Researcher: The target is an SseB protein N-terminal domain-containing protein, possibly just one domain of it: MTYHPNGQRSAAQQALHTVVENGPDQEALHTLAESRVLLPDPDPAAEPPGPAETLSLPVVEQGDGTRLVPVFTSPDRLEQVFPEIERYNAVGLGDLARGWPADGPSLVVDAGTPEEMALTAEGVRELLARA

The starting design is an 89-residue minibinder: RLILFLIRPRREGGTAVMDLEVIIIENGRERRFLARFREDPNGRIRPRPLFEALGQDYTEEEERAFRAFIRARHRLHVAFFRRLIRHFQ

The predicted pose of the binder on its target:
């Protein structure tokens, strides 16, 4: 039951749960880095990776000046936050992390769920890019 | 190249609005574009490019391209607007 949105967490969601409950765990971080996440994007990428043509990141600035990029492990989690989105881009989380700017925004996975995971730019580079 | 969509909730008078700053980074060069999204009295979310706001000069081609860029991503921008504006009620 690794792919039922109604009753079971995916492998990525289980890894998120592990990190949120128990802190950084190497196996869980490796699982997350190997996972695909969804970015809100009206024009899904035609090609996955190779030399990247364009990487587009939606960055939300909060009232306190904090910047974050929201990503999601499943369409239903994305749709809970952005119900108007009909299209999204899927990217490898590890690949995204390896390209993350050093002083870039925070990354937030599965916002609004119990498995919400937030990492600073340093955390993205240290924990996901190396996994 | 890298494109950042910096999304800021703002207030214009008593009305909640959203500023979108698009930052295009290519070959070490940076180009910035700004638009403001507002809900009109009919409930429609309308973008307005602000070509004078950043102190940069834009060619007609750049203005057309940015307007097209906004149109192509309208649904995405509306989704962010509605999510962010609920926090400002």
């Amino acid at each position: 039951m690794t792919y039922h949105p109604n009753g079971q967490r995916s492998a990525a969601q289980q890894a998120l749960h592990t990190v949120v409950e128990n802190g950084p765990d190497q196996e869980a971080l490796h699982t997350l880095a190997e996972s695909r996440v969804l970015l809100p994007d009206p024009d899904p990428a035609a090609e996955p990776p190779g030399p990247a043509e364009t990487l587009s990141l939606p960055v939300v600035e909060q009232g306190d000046g904090t910047r974050l990029v929201p990503v999601f492990t499943s369409p239903d989690r994305l749709e809970q936050v952005f119900p108007e989105i009909e299209r999204y881009n899927a990217v490898g989380l590890g690949d995204l992390a390896r390209g993350w700017p050093a002083d870039g925004p925070s990354l937030v996975v599965d916002a609004g769920t119990p498995e919400e995971m937030a990492l600073t730019a340093e955390g993205v580079r240290e924990l996901l890019a190396r996994a | 190249r890298l494109i950042l969509f910096l999304i800021r909730p703002r207030r214009e008078g008593g009305t909640a609005v959203m500023d979108l700053e698009v930052i295009i980074i290519e070959n070490g060069r940076e180009r910035r574009f700004l638009a403001r999204f507002r809900e009109d009295p009919n409930g429609r979310i309308r973008p307005r490019p602000l070509f004078e706001a950043l102190g940069q000069d834009y060619t007609e081609e750049e203005e057309r391209a940015f307007r097209a860029f906004i149109r192509a991503r309208h649904r995405l921008h509306v989704a962010f607007f509605r999510r962010l504006i609920r926090h400002f009620q």

Where do they meet?

Modeller: The binder's first strand pairs with the target's stretch from Glu53 to Glu61 through backbone hydrogen bonds. A binder helix covers a neighbouring, largely nonpolar patch that includes target Pro40, Pro42, Val60, Phe82 and Ile85. All structures and outcomes here are computed, so they are plausible estimates rather than measurements. Each variant is compared with the baseline, the best design so far.

Researcher: What does Arg32Glu do?

Modeller: Binder Arg32, on the third strand, has no lasting contact with the target. Predicted affinity falls sharply with glutamate, so the starting design remains the baseline. The variant cannot be placed reliably on the target. Direct contacts don't explain this, though reversing the charge might disturb the binder's own fold.

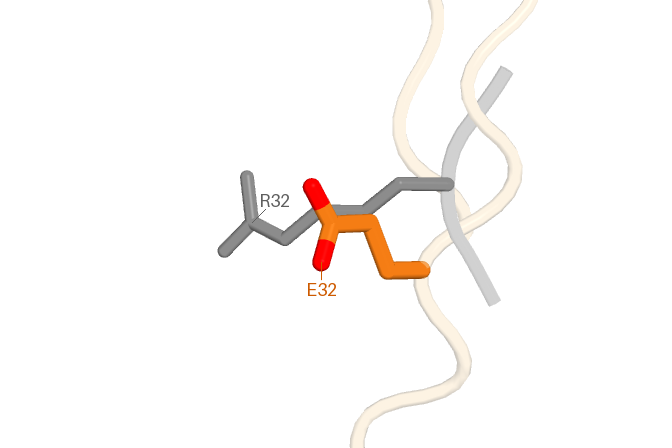
Arg32Glu overlaid on the starting pose, with the old side chain gray and the new one orange; target residues, blue in close-ups, are too distant to appear. In every panel, a dashed line is a polar contact in that particular model; a bond that most other predictions lack is treated as absent in the text.

Researcher: And Ile7Phe, in the pairing strand?

Modeller: Binder Ile7 rests against target Val59 and Val60, with backbone hydrogen bonds to Val59 and Glu61. The mutation is expected to enhance affinity greatly, and this variant becomes the baseline. Phe7 keeps those bonds and packs against target Pro42 and Pro58. Prolines offer good surfaces for an aromatic ring, which probably helps bridge the target's loop and strand. Elsewhere, binder Arg73 gains a salt bridge to target Asp43, while binder Arg8 loses its bridge to Glu61.

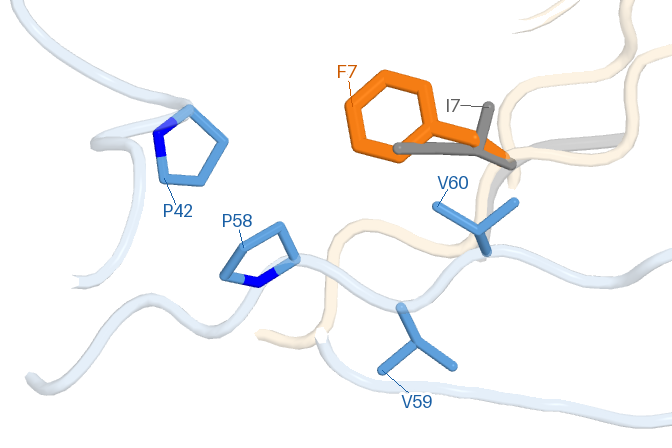
Ile7Phe with target Pro42, Pro58, Val59 and Val60.

Researcher: What about Arg83Trp, on the helix?

Modeller: In this baseline, binder Arg83 leans on target Pro83. The tryptophan variant underperforms in silico and is set aside. Its ring reaches target Val60, Val81 and Phe82, and it hydrogen-bonds to the Val81 backbone, but binder Leu84 loses contact with Phe82. The bulky ring may gain its contacts at a neighbour's expense.

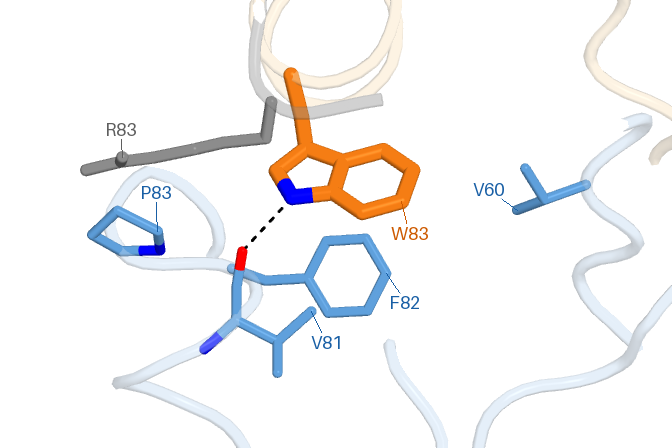
Arg83Trp with target Val60, Val81, Phe82 and Pro83.

Researcher: How does Leu84Asp fare?

Modeller: Binder Leu84 sits against target Val60 and Phe82. The modelled interface deteriorates with aspartate, so leucine stays. Asp84 makes no consistent target contact. A short, charged side chain is costly to remove from water and probably cannot replace leucine on this hydrophobic surface.

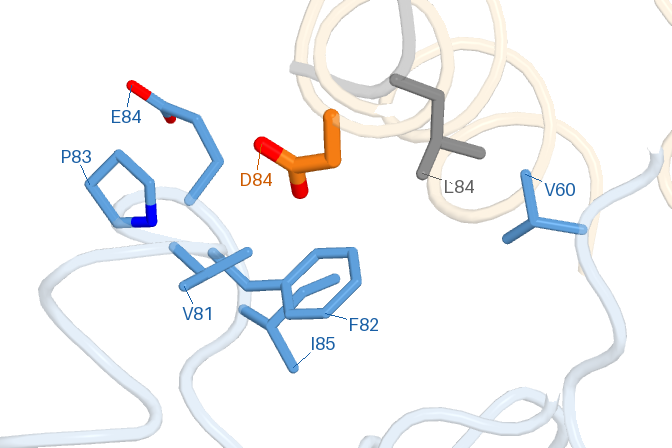
Leu84Asp with target residues including Val60, Val81 and Phe82.

Researcher: What happens with Ala72Leu?

Modeller: Binder Ala72 is a helix residue with no regular partner on the target. Leucine is predicted to be deleterious and is not kept. It finds no partner either, and although binder Phe80 gains contact with target Pro42, the contacts leave the decline unexplained.

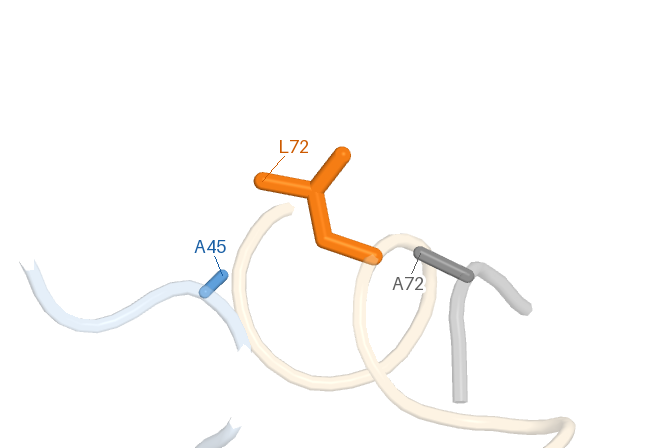
Ala72Leu with target Ala45.

Researcher: Back on the first strand, what does Leu4Ile do?

Modeller: Binder Leu4 touches target Leu57. Predicted affinity rises with isoleucine, which joins Phe7 in the baseline. Ile4 packs against target Val59 instead, and binder Phe80 picks up target Pro42. Isoleucine branches at its beta carbon, close to the backbone, a shape that suits strands. That preference or the shifted packing could account for the gain.

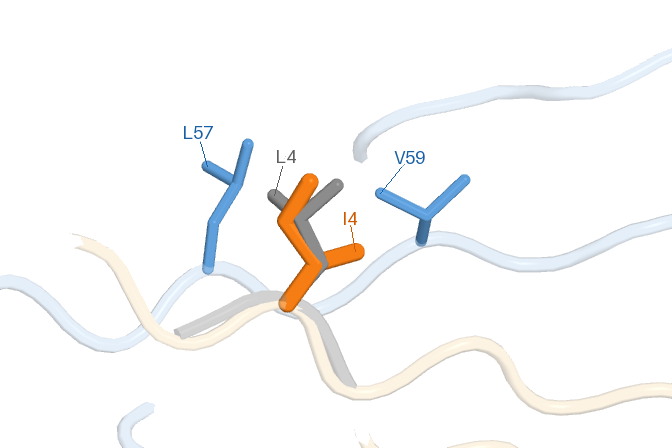
Leu4Ile with target Leu57 and Val59.

Researcher: And Arg83Val?

Modeller: Binder Arg83 now lies against target Val81, Phe82 and Pro83. Valine is predicted to be neutral, leaving the baseline as it is. It retains the Val81 and Phe82 contacts, while binder Phe88 loses touch with target Val60. Arginine's charge and reach appear dispensable here.

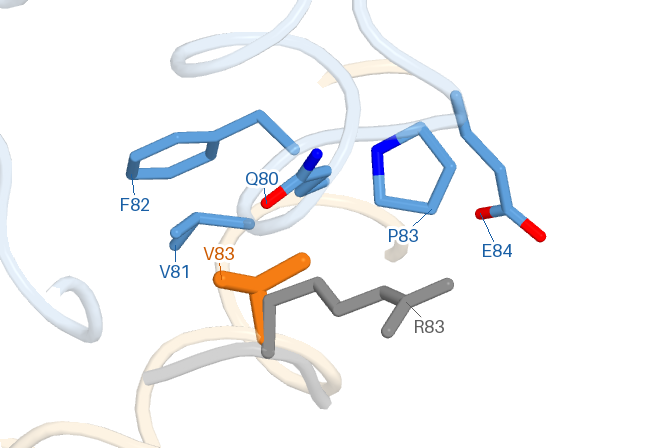
Arg83Val with the target's Gln80 to Glu84 segment.

Researcher: How does Phe80Leu compare?

Modeller: Binder Phe80 extends from the helix to target Pro40, Pro42, Phe82 and Ile85. Predicted affinity is about the same with leucine, and the baseline keeps phenylalanine. Leu80 touches only Phe82 of that group, and binder Leu76 and His77 let go of target Pro42. New interactions may compensate, including a salt bridge from binder Arg75 to target Glu84 and a hydrogen bond from binder His87 to the backbone of target Gln80.

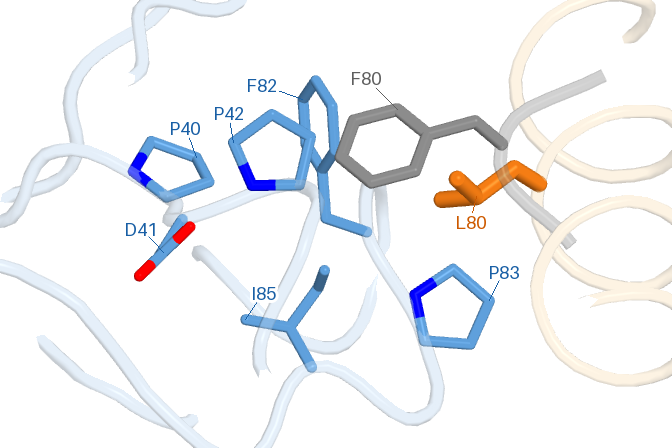
Phe80Leu with target residues including Pro40, Pro42, Phe82 and Ile85.

Researcher: What about Arg83Ala?

Modeller: This removes the binder arginine's long side chain from target Val81, Phe82 and Pro83. The variant outperforms the baseline in silico, so Ala83 is carried forward with Ile4 and Phe7. Alanine touches just target Phe82. Binder Phe80 adds target Asp41, while binder Leu76 leaves target Ile85. With tryptophan unfavourable and valine neutral, a reasonable inference is that this position benefits from combining small size with a strong preference for helices.

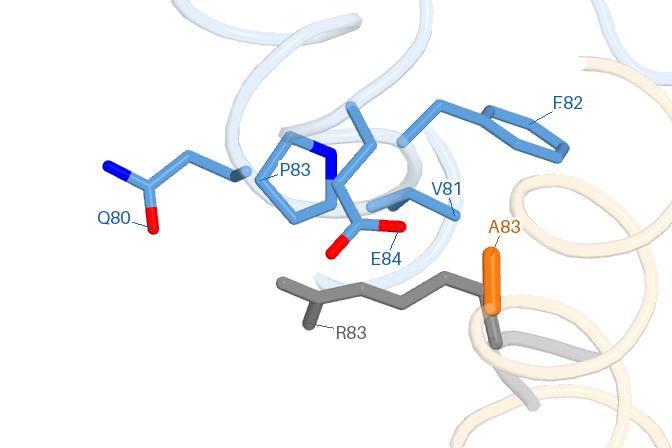
Arg83Ala with the target's Gln80 to Glu84 segment.

Researcher: Near the binder's C-terminus, what does His87Asn do?

Modeller: Binder His87 rests on target Val81. No real change in affinity is expected, and histidine stays. Asn87 preserves that contact and adds a hydrogen bond to the Val81 backbone. Such a bond may bring little when it merely replaces one made with water.

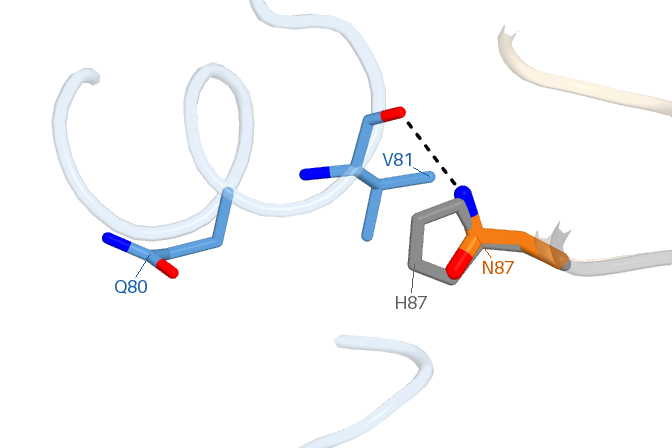
His87Asn with target Gln80 and Val81.

Researcher: And Leu2Phe?

Modeller: Binder Leu2, early in the pairing strand, contacts target Leu55. The variant performs much like the baseline in silico and is not adopted. Phe2 meets the same leucine and nothing new, so the larger ring seems to find no further useful surface.

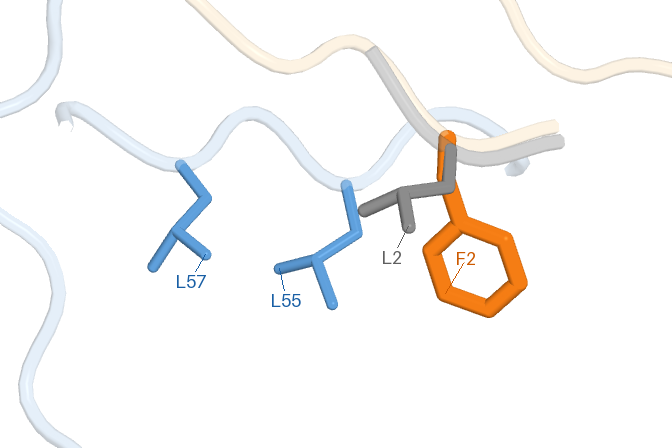
Leu2Phe with target Leu55 and Leu57.

Researcher: What happens next door with Ile3Leu?

Modeller: Binder Ile3 touches target Thr54 and forms backbone hydrogen bonds with Leu55 and Leu57. Predicted affinity holds steady, so isoleucine remains. Leu3 shifts its side-chain contact to target Ser56 and keeps the backbone bonds, which probably matter more than the choice between these similar side chains.

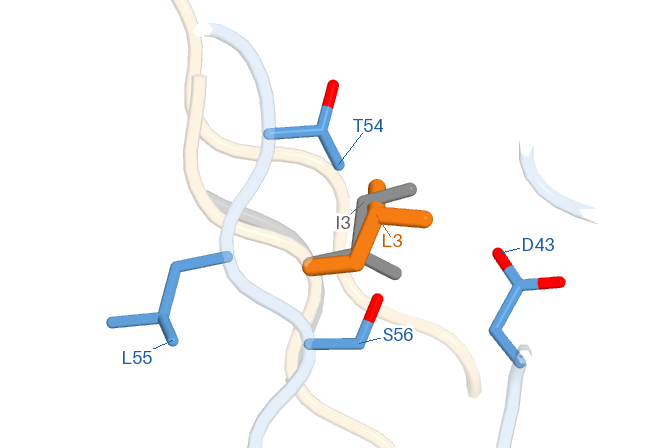
Ile3Leu with target Asp43, Thr54, Leu55 and Ser56.

Researcher: How does Arg82Asn fare?

Modeller: Binder Arg82, on the helix, forms a salt bridge with target Glu84 in the starting design but only grazes it in the current baseline. The mutation is predicted to be neutral and is not retained. Asn82 also just brushes Glu84, suggesting that there is little attraction left to lose.

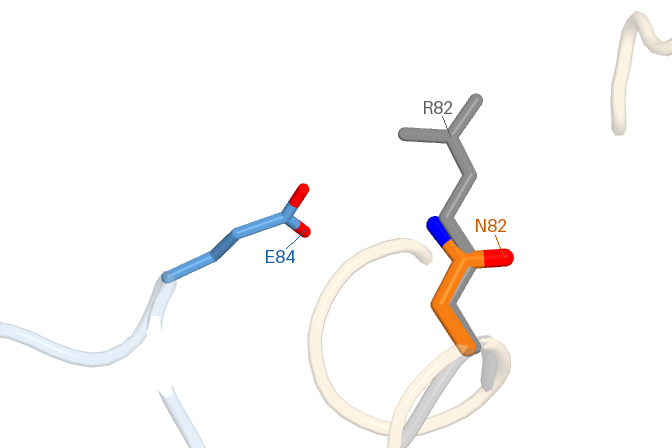
Arg82Asn with target Glu84.

Researcher: What does Phe80Val do?

Modeller: Binder Phe80 now spans target Pro40, Asp41, Pro42, Phe82 and Ile85. Valine is expected to reduce affinity, so the ring stays. Val80 scarcely reaches Ile85, and binder His77 loses its hydrogen bond to the backbone of target Pro42. The neutral leucine variant also loses that bond, so the likelier cause is that valine is too short to cover the patch.

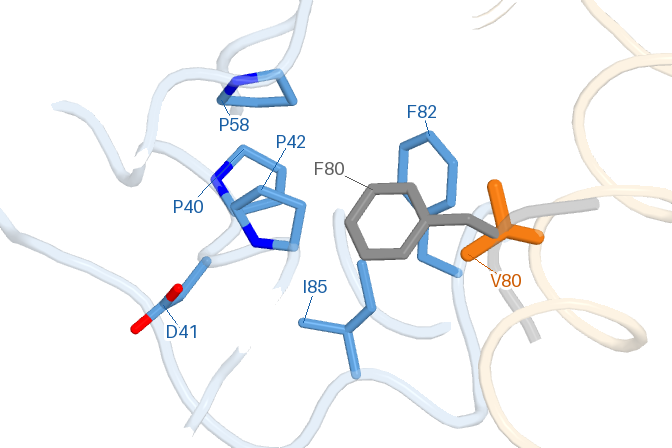
Phe80Val with target Pro40, Asp41, Pro42, Pro58, Phe82 and Ile85.

Researcher: And His87Val?

Modeller: Binder His87 still has target Val81 as its partner. Predicted affinity falls, and the baseline is unchanged. Val87 touches the same residue, and binder Leu76 regains target Ile85, so the contacts offer no clear explanation. Valine's weak preference for helices might contribute.

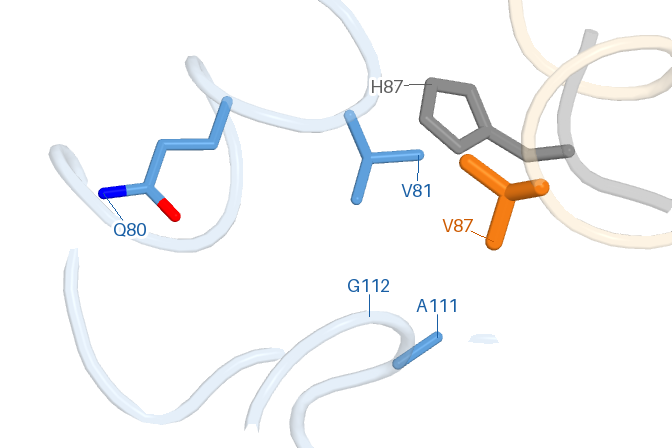
His87Val with target Gln80, Val81, Ala111 and Gly112.

Researcher: What about Arg73Met?

Modeller: Binder Arg73 lies against Asp43 in the target's loop and forms a salt bridge with it. Methionine leaves the modelled interface about as favourable as before and is not carried forward. It only skims target Pro42, Asp43 and Pro44. The salt bridge may be worth little overall, as is common where water competes for both charges.

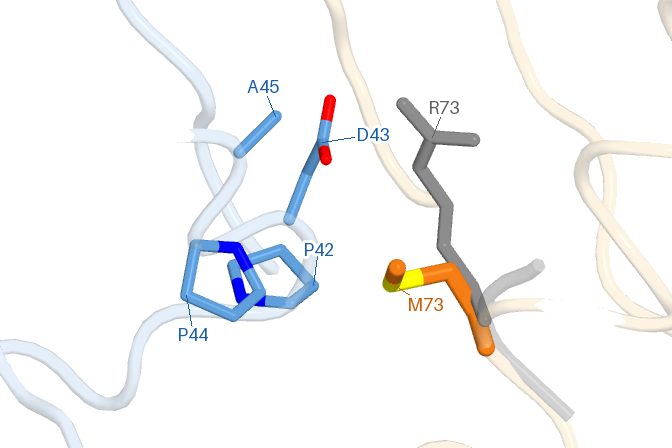
Arg73Met with target Pro42, Asp43, Pro44 and Ala45.

Researcher: How does Arg82Ala compare?

Modeller: Binder Arg82 has only its glancing contact with target Glu84. The variant roughly matches the baseline in silico and does not replace it. Ala82 has no persistent target contact. Together with the asparagine result, this suggests that the position contributes little to the interface.

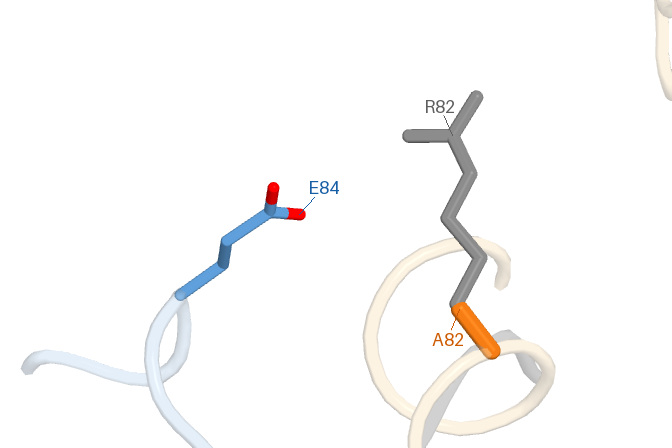
Arg82Ala with target Glu84.

Researcher: What happens with His87Trp?

Modeller: The binder histidine being replaced packs against target Val81. Tryptophan is predicted to be neutral, so His87 remains. The larger ring keeps Val81 and extends to target Gly112 without evident benefit. Since asparagine is also tolerated and valine is not, branching near the backbone may matter more here than size.

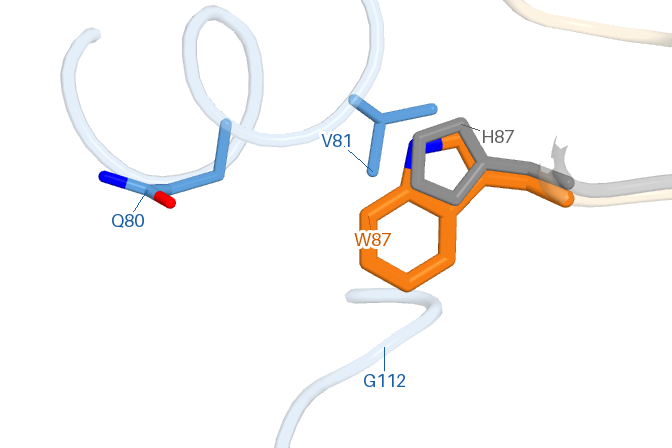
His87Trp with target Gln80, Val81 and Gly112.

Researcher: And Leu76Ile?

Modeller: Binder Leu76, on the helix, covers target Pro42 and Pro44. Expected affinity is essentially unchanged, and leucine stays. Ile76 keeps both prolines and adds target Ile85, while binder Phe80 gains target Pro58. Either hydrophobic side chain seems to cover this loop adequately.

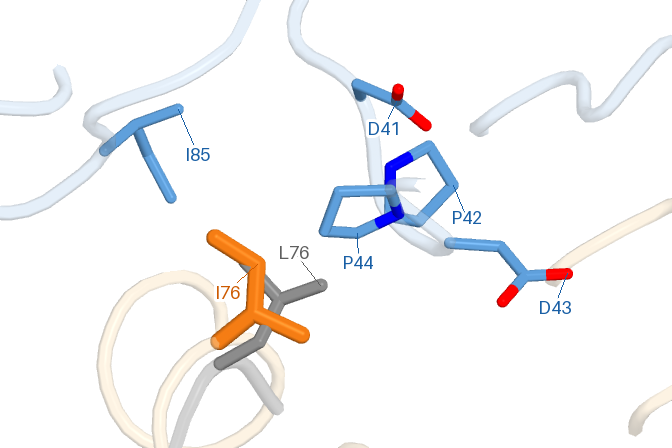
Leu76Ile with target Asp41, Pro42, Asp43, Pro44 and Ile85.

Researcher: Which design comes out best overall?

Modeller: The one combining Leu4Ile, Ile7Phe and Arg83Ala, which far outperforms the starting design in silico and has a confidently predicted interface.

Its sequence is: RLIIFLFRPRREGGTAVMDLEVIIIENGRERRFLARFREDPNGRIRPRPLFEALGQDYTEEEERAFRAFIRARHRLHVAFFRALIRHFQ

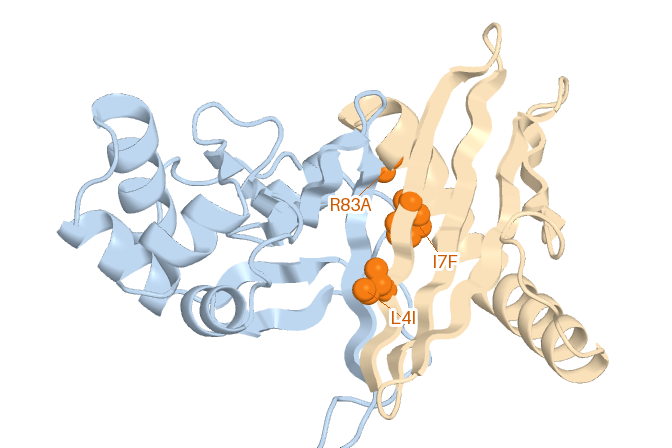
The final complex, with the target pale blue, the binder pale orange and the side chains changed by Leu4Ile, Ile7Phe and Arg83Ala as orange spheres.

Researcher: So what does this target want from a binder?

Modeller: The predictions favour a paired strand with a hydrophobic helix face beside it. Binder positions 1, 3, 5 and 7 supply the backbone hydrogen bonds. On that strand, an aromatic ring at position 7, reaching target Pro42 and Pro58, brings the largest predicted gain, and isoleucine is preferred to leucine at position 4, against target Val59.

On the binder's helix, they favour leucine or isoleucine at 76 over the target's loop prolines, a hydrophobic side chain with the reach of phenylalanine or leucine at 80, and a small alanine at 83. Leucine at 84 suits target Val60 and Phe82. The charges at binder positions 73 and 82 each appear optional, and position 87 accepts histidine, asparagine or tryptophan.

The predictions argue against aspartate at binder position 84, tryptophan at 83, and valine at 80 or 87. They also disfavour glutamate at 32 and leucine at 72, even though the original residues make no lasting target contact. Extra contacts alone are a poor guide: the modelled interface does best when the strand pairing is intact and each nonpolar side chain fits the space available.